# A nanobody against a Chryseobacterium lipocalin-like protein

The target is a lipocalin-like domain-containing protein from Chryseobacterium.

Target sequence: MKKLLFTVFTVLSFIGCSNHDDENTQTTSNPVTTQYFHPPTWIQGKWQKDGTSLYKFTNDDFYTIAGSIETSYKSILQQGASLGATSSVPETISETVYEFTIKSGSTNAEYKFKKINSTKIEWVNYPYASTVGAFYLTKQ

Starting nanobody, numbered sequentially along the chain: QVQLVESGGGLVQPGRSLRLSCAASGYNISLGFSAWYRQAPGKQRELVASILPSGYTYYADSVKGRFTISRDNGKNTVYLQMNSLKPEDTAVYYCNVGFRSYWGQGTQVTVSS

Predicted complex (target, then binder):
Amino acid sequence: MKKLLFTVFTVLSFIGCSNHDDENTQTTSNPVTTQYFHPPTWIQGKWQKDGTSLYKFTNDDFYTIAGSIETSYKSILQQGASLGATSSVPETISETVYEFTIKSGSTNAEYKFKKINSTKIEWVNYPYASTVGAFYLTKQ
Amino acid sequence: QVQLVESGGGLVQPGRSLRLSCAASGYNISLGFSAWYRQAPGKQRELVASILPSGYTYYADSVKGRFTISRDNGKNTVYLQMNSLKPEDTAVYYCNVGFRSYWGQGTQVTVSS
């Protein structure tokens, strides 16, 4: 019984965690090893502006919200990878900043958020901020 | 390659309506922001209206209540419904989609008695 060595293999999601090198964001063709999003705790939750839900973050996902429809970018990128597409989500994460770029095909979607307080964030690169001022979201 | 084709401009009398269209190809408008800008002679280009994937809309104060931005994702087209047009709405109207780079050629709207 003492001679039975169980080498518990690392869960494939752990292999995906080893790809968290910022400058070397590599996407493999093995979908179980890739985690695209690592949202910090302070941004996790559902965020709205003037009664309109816009975004949701979880510990491993980013959603856009359109009424009752929540669109998971983890699911979109995983489906693309299973079909041979190359995608990546380089991230910058701190106690006050969450910045990421969704790179898929020829499309880059850049998002930058800044923590204002526990229930308020700024969407820093809201496309029209230079015209209409800072764009704040509040937690639902 | 992203292409935007704007249409629906013209010469109209005050109080009338126009609907502008911006048909996109090479970019899926459901994934990002869409906007209408306008530029009158001798003025800077200004944001008129925008719509996010969420349906969140912005309108400039000068058009709020008269103009409506919308999308048809199935046609990959952005619209601007312009009601109760005023001479001050005279401008070239530009469609803008994506995260910075994609602009149409513009469509002239002239509101004159």

All structures and effects described here come from computational prediction, and real binding may differ.

## The three CDR loops

The first variant combines Leu31Met, Pro53Met and Asn96Trp, and binding is expected to fall sharply relative to the starting design. Before the edits, Leu31 in the binder's CDR1 has no stable contact, Pro53 in CDR2 grazes target Ala66, and Asn96 in CDR3 grazes target Tyr128. Afterwards, the binder has no reliable placement on the target. Losing a rigid proline or adding a bulky tryptophan could disturb the loops, but the edits cannot be judged separately.

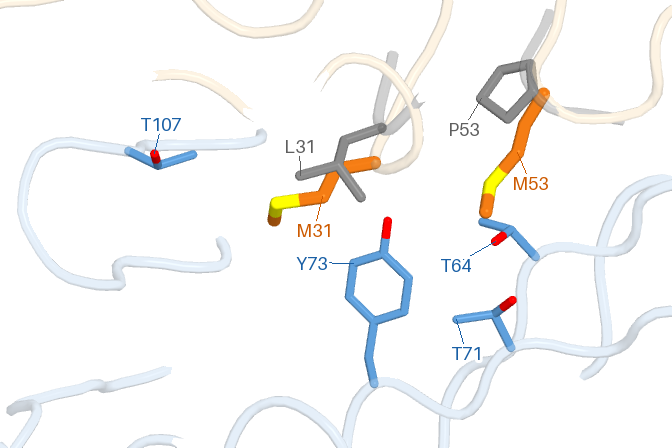
Leu31Met and Pro53Met near target Thr64, Thr71, Tyr73 and Thr107, with old side chains in gray, new ones in orange and target residues in blue. The close-ups each come from a single predicted structure, whose polar contacts are dashed; some don't hold up in repeat predictions, and the text doesn't count them.

Relative to the starting design, Ser101Tyr in CDR3 greatly weakens the predicted association. The serine has no lasting contact with the target, yet with tyrosine in its place the binding mode becomes uncertain. The contacts do not explain this result.

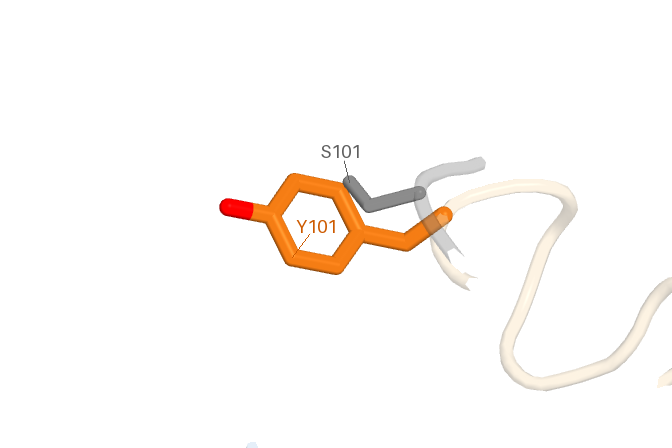
Ser101Tyr overlaid on the earlier pose, with no target residue close enough to draw.

Together, Ala35Gln, Tyr58Leu and Arg100His are predicted to leave the binder holding the target much less tightly. Ala35 in CDR1 lightly touches target Tyr128, Tyr58 in CDR2 rests against target Val132, and Arg100 in CDR3 has no regular partner. The variant yields no dependable complex. Leucine keeps a greasy surface at position 58 but lacks the flat ring, which is one possible cause among the three changes.

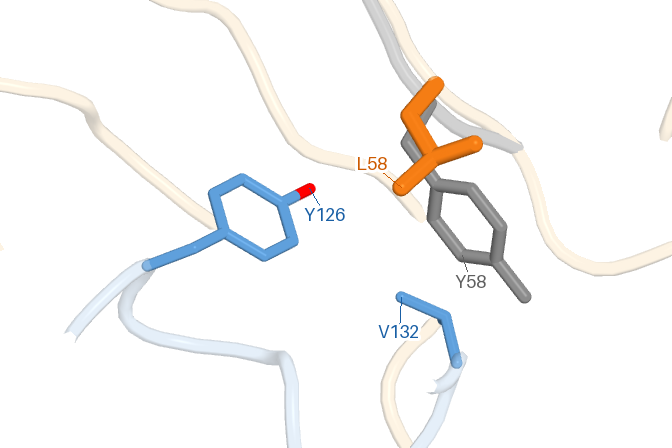
Tyr58Leu overlaid on the earlier pose, near target Tyr126 and Val132.

## CDR2 against target Tyr128 and Leu54

With Ser50Met in CDR2, binding is expected to decrease relative to the best design so far, which is still the starting one. The binder's small serine lies against the ring of target Tyr128, while the methionine variant has no clear docking position. Methionine often packs well on aromatic rings, so the likely difficulty is a lack of room for its length.

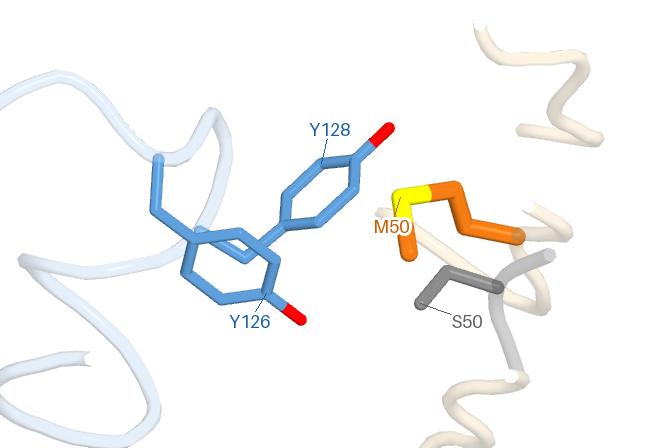
Ser50Met beside target Tyr126 and Tyr128.

Ser54Trp, also in CDR2, markedly weakens the modelled association. The binder's Ser54 sits against Leu54 in a strand of the target. A tryptophan could in principle cover more of that hydrophobic side chain, but no convincing complex emerges, which suggests that the loop lies too close to the strand to admit it.

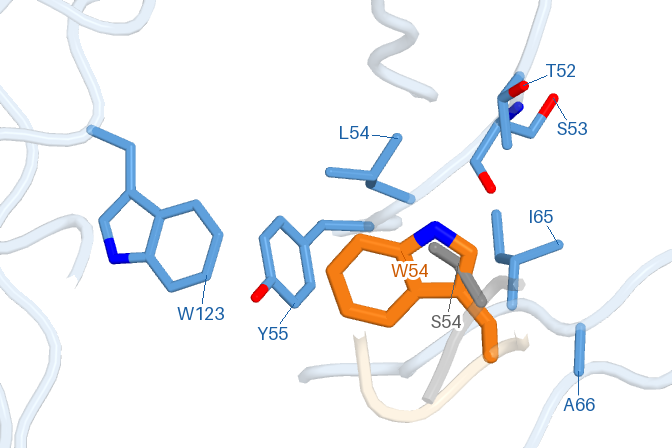
Ser54Trp overlaid on the earlier pose, near target Leu54, Ile65, Ala66 and Trp123.

Ser50Pro is predicted to leave the binder far more loosely attached. The serine's contact with target Tyr128 gives way to an unresolved binding mode. Proline is compact, so bulk is an unlikely reason. It lacks a backbone NH and restricts the chain's angles, and may distort the strand that leads into CDR2.

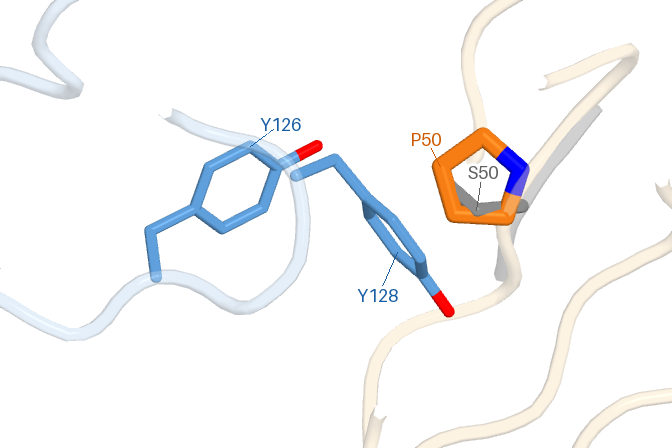
Ser50Pro overlaid on the earlier pose, beside target Tyr126 and Tyr128.

Once Ser54Met is introduced, binding is expected to drop steeply. Methionine is slimmer and more flexible than tryptophan, but it too trades the serine's contact with target Leu54 for an uncertain placement. The two results suggest that this turn of CDR2 needs a small or polar residue, even though it faces a hydrophobic one.

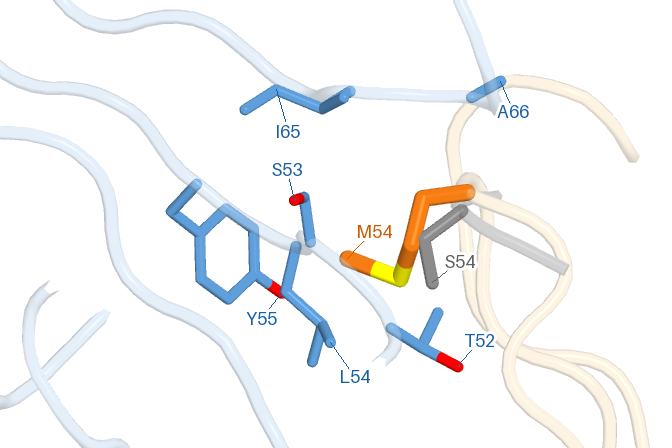
Ser54Met overlaid on the earlier pose, near target Thr52, Leu54, Ile65 and Ala66.

## CDR1 and the rim of target Tyr128

Relative to the best design so far, Leu31Val in CDR1 greatly weakens the computed association. The leucine has no steady partner on the target, and with valine the binder cannot be placed with confidence. The contacts offer no explanation, although a residue that branches next to the backbone might alter the loop's shape.

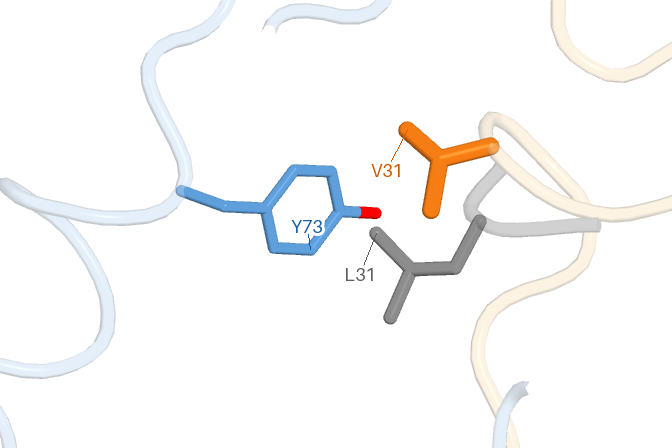
Leu31Val overlaid on the earlier pose, near target Tyr73.

Ala35Trp leaves the binder with much weaker predicted binding. The alanine only brushes target Tyr128, which can look like a gap to fill, but the tryptophan variant has no well-defined complex. Plausibly, a large side chain here takes the space that the target's ring needs. That would also fit the earlier variant containing Ala35Gln.

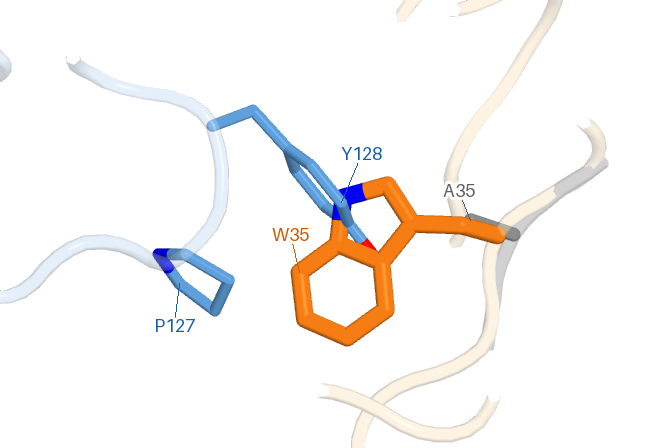
Ala35Trp overlaid on the earlier pose, beside target Pro127 and Tyr128.

When Ser34Tyr, Ser50Leu and Tyr58Val are combined, binding is expected to decrease greatly. Ser34 in CDR1 has no stable contact, whereas the binder's Ser50 and Tyr58 meet target Tyr128 and Val132, respectively. The variant finds no trustworthy fit. Crowding at position 50 and loss of the ring at 58 are both reasonable suspects, but neither is isolated.

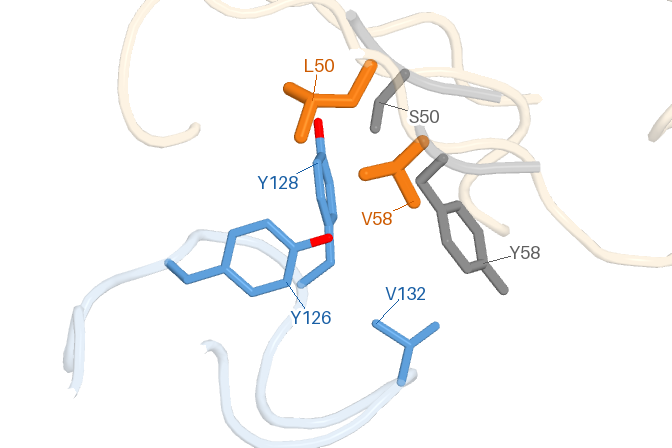
Ser50Leu and Tyr58Val near target Tyr126, Tyr128 and Val132.

Relative to the best design so far, Phe33Asp, Ser50Thr and Gly98Pro together strengthen the predicted association. In CDR1, Phe33 lies on target Pro127 and Tyr128, and the shorter aspartate keeps only the Tyr128 contact. Thr50, just one methyl group larger than serine, stays against that tyrosine. In CDR3, Pro98 now reaches it too, where glycine had no steady contact.

The binder also shifts on the target, and its unchanged Leu52 gains contacts with target Tyr126 and Phe135. A better seating of the whole surface may explain the gain, though no single edit can take the credit. All three are carried forward in the new best design so far.

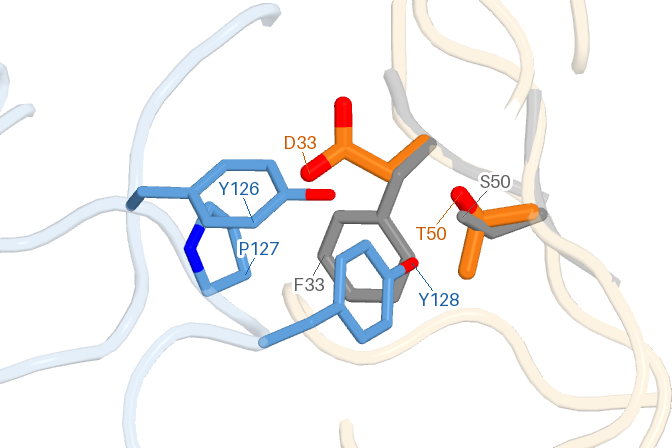
Phe33Asp and Ser50Thr near target Tyr126, Pro127 and Tyr128, with the old binder laid onto the new pose.

## The CDR2 tyrosines and CDR1

On this background, Leu31Tyr, Asp33Tyr and Tyr56Ser are predicted to make binding much looser. Beforehand, the binder's Leu31 touches target Ile15 and forms a backbone-to-backbone hydrogen bond with target Gly16, while Asp33 lies against target Tyr128. Tyr56 in CDR2 nestles among target Lys49, Asp50, Thr52 and Phe135 and hydrogen-bonds to that aspartate. The variant has no reliable pose. Serine keeps a hydroxyl but could hardly span the same patch, although the two new CDR1 rings may also contribute.

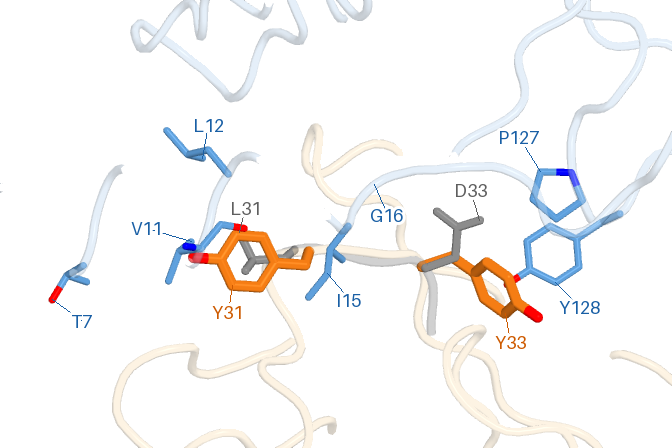
Leu31Tyr and Asp33Tyr overlaid on the earlier pose, near target Ile15, Gly16, Pro127 and Tyr128.

With Leu31Phe, Tyr56Leu and Tyr58Val, binding is expected to fall far below that of the best design so far. The edits alter the binder residue beside target Ile15 and remove both CDR2 rings, one from the patch around target Asp50 and the other from target Val132. No credible binding mode remains. Leucine and valine offer neither a flat face nor a hydrogen-bonding side chain, so hydrophobicity alone may be insufficient, but the change at position 31 clouds that inference.

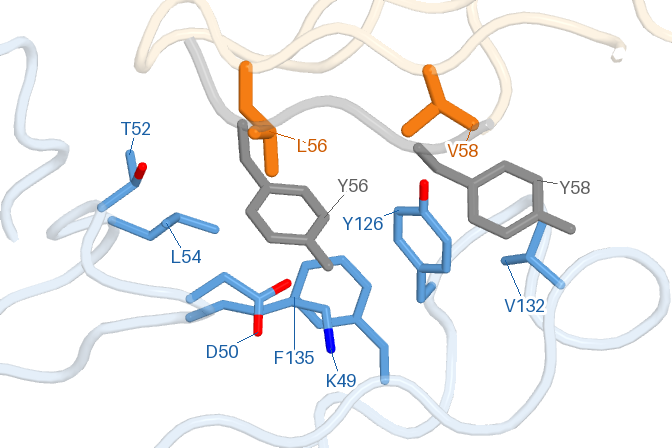
Tyr56Leu and Tyr58Val near target Lys49, Asp50, Thr52, Val132 and Phe135.

Tyr58Phe alone greatly weakens the modelled association. It removes only the hydroxyl from the ring that rests on target Val132, yet the binder's placement becomes uncertain. The tyrosine shows no hydrogen bond to the target, so its contacts do not account for the loss. Even a conservative substitution needs testing.

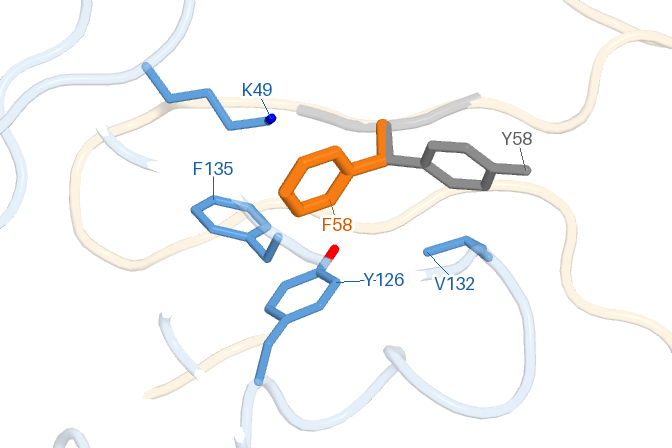
Tyr58Phe overlaid on the earlier pose, near target Lys49, Tyr126, Val132 and Phe135.

## CDR3 and the other loops

Phe99His in CDR3 is predicted to leave the binder holding the target more tightly. The phenylalanine lies against target Thr107, whereas the histidine has no steady contact, and the binder shifts again. No new contact explains the gain. Perhaps the smaller, more polar ring frees the binder to settle better elsewhere. His99 is kept, and this variant becomes the best design so far.

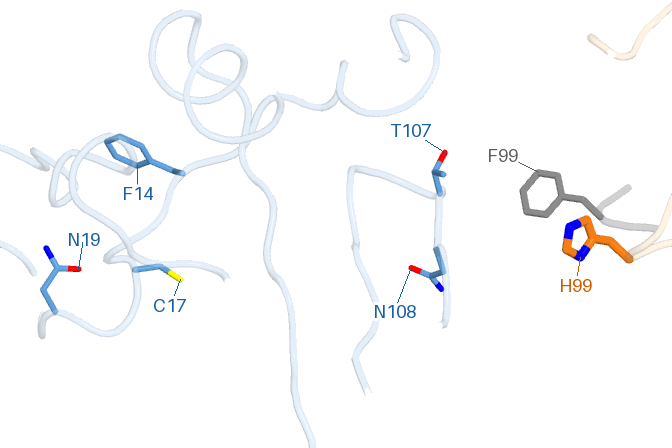
Phe99His near target Phe14, Cys17, Asn19, Thr107 and Asn108.

Once Ser34Lys, Tyr56Asp and Tyr58Arg are added, binding is expected to decrease sharply. The binder's Ser34 only skims target Tyr128, while its two tyrosines still cover the patch around target Asp50 and the contact with target Val132. With three charged replacements, no convincing complex forms. An aspartate at position 56 could pair with target Lys49, but it could also repel target Asp50, and it gives up the ring's packing. The share of each edit is unknown.

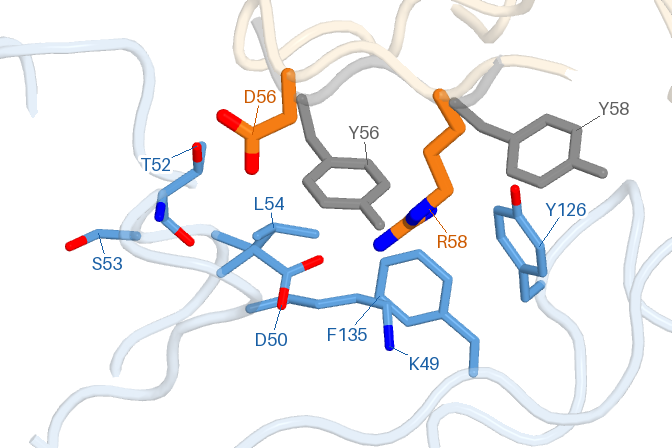
Tyr56Asp and Tyr58Arg overlaid on the earlier pose, near target Lys49, Asp50, Thr52 and Phe135.

Relative to the best design so far, Pro98Leu in CDR3 strengthens the predicted association. By this stage the proline only grazes target Tyr128, and the leucine has no stable contact at all. The gains appear at other binder residues: Asp33 now hydrogen-bonds to target Tyr128, while His99 packs against that ring and hydrogen-bonds to the backbone of target Pro127. Releasing proline's constraint on the chain may let CDR3 bring the histidine into position. Leu98 is carried forward.

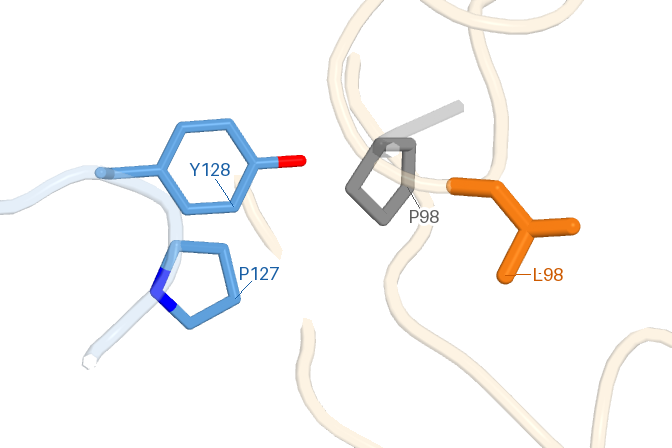
Pro98Leu beside target Pro127 and Tyr128.

## The whole interface

The best design overall carries Phe33Asp, Ser50Thr, Gly98Leu and Phe99His. It is predicted to bind far better than the starting nanobody, and its interface is modelled with confidence.

Final sequence: QVQLVESGGGLVQPGRSLRLSCAASGYNISLGDSAWYRQAPGKQRELVATILPSGYTYYADSVKGRFTISRDNGKNTVYLQMNSLKPEDTAVYYCNVLHRSYWGQGTQVTVSS

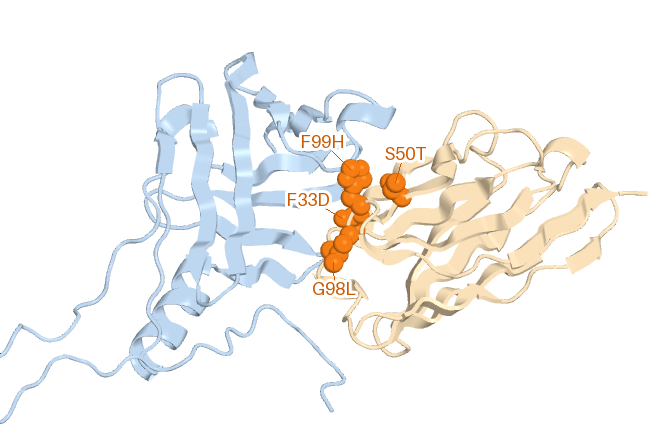
The final complex, with the target in pale blue, the binder in pale orange and the side chains that differ from the start as orange spheres.

The predictions favor a binder that surrounds target Tyr128 with small and medium-sized side chains. The binder's Ala35, framework Leu47 and Thr50 pack against the ring, with Leu47 also reaching target Thr131. Asp33 and His99 add polar groups that hydrogen-bond to the tyrosine and to the neighboring Pro127 backbone, respectively. Leucine is preferred to proline at position 98, apparently for its effect on the loop.

CDR2 carries the rest of the main interface. The binder's hydrophobic Leu52 meets target Trp123, Tyr126 and Phe135, and its small Ser54 fits against target Leu54. Tyr56 spreads over target Lys49, Asp50, Thr52 and Phe135, though its earlier hydrogen bond is absent from the final model, and Tyr58 covers target Val132. Both tyrosines are best retained, with firmer evidence for position 58, since 56 changes only alongside other edits.

The predictions disfavor bulky residues at binder positions 35, 50 and 54, proline at 50, and even phenylalanine at 58. They also favor keeping Leu31 and Ser101, for less clear reasons. Leu31 ends up on target Leu5 after changing partners between models, so its contact is an uncertain one to build on.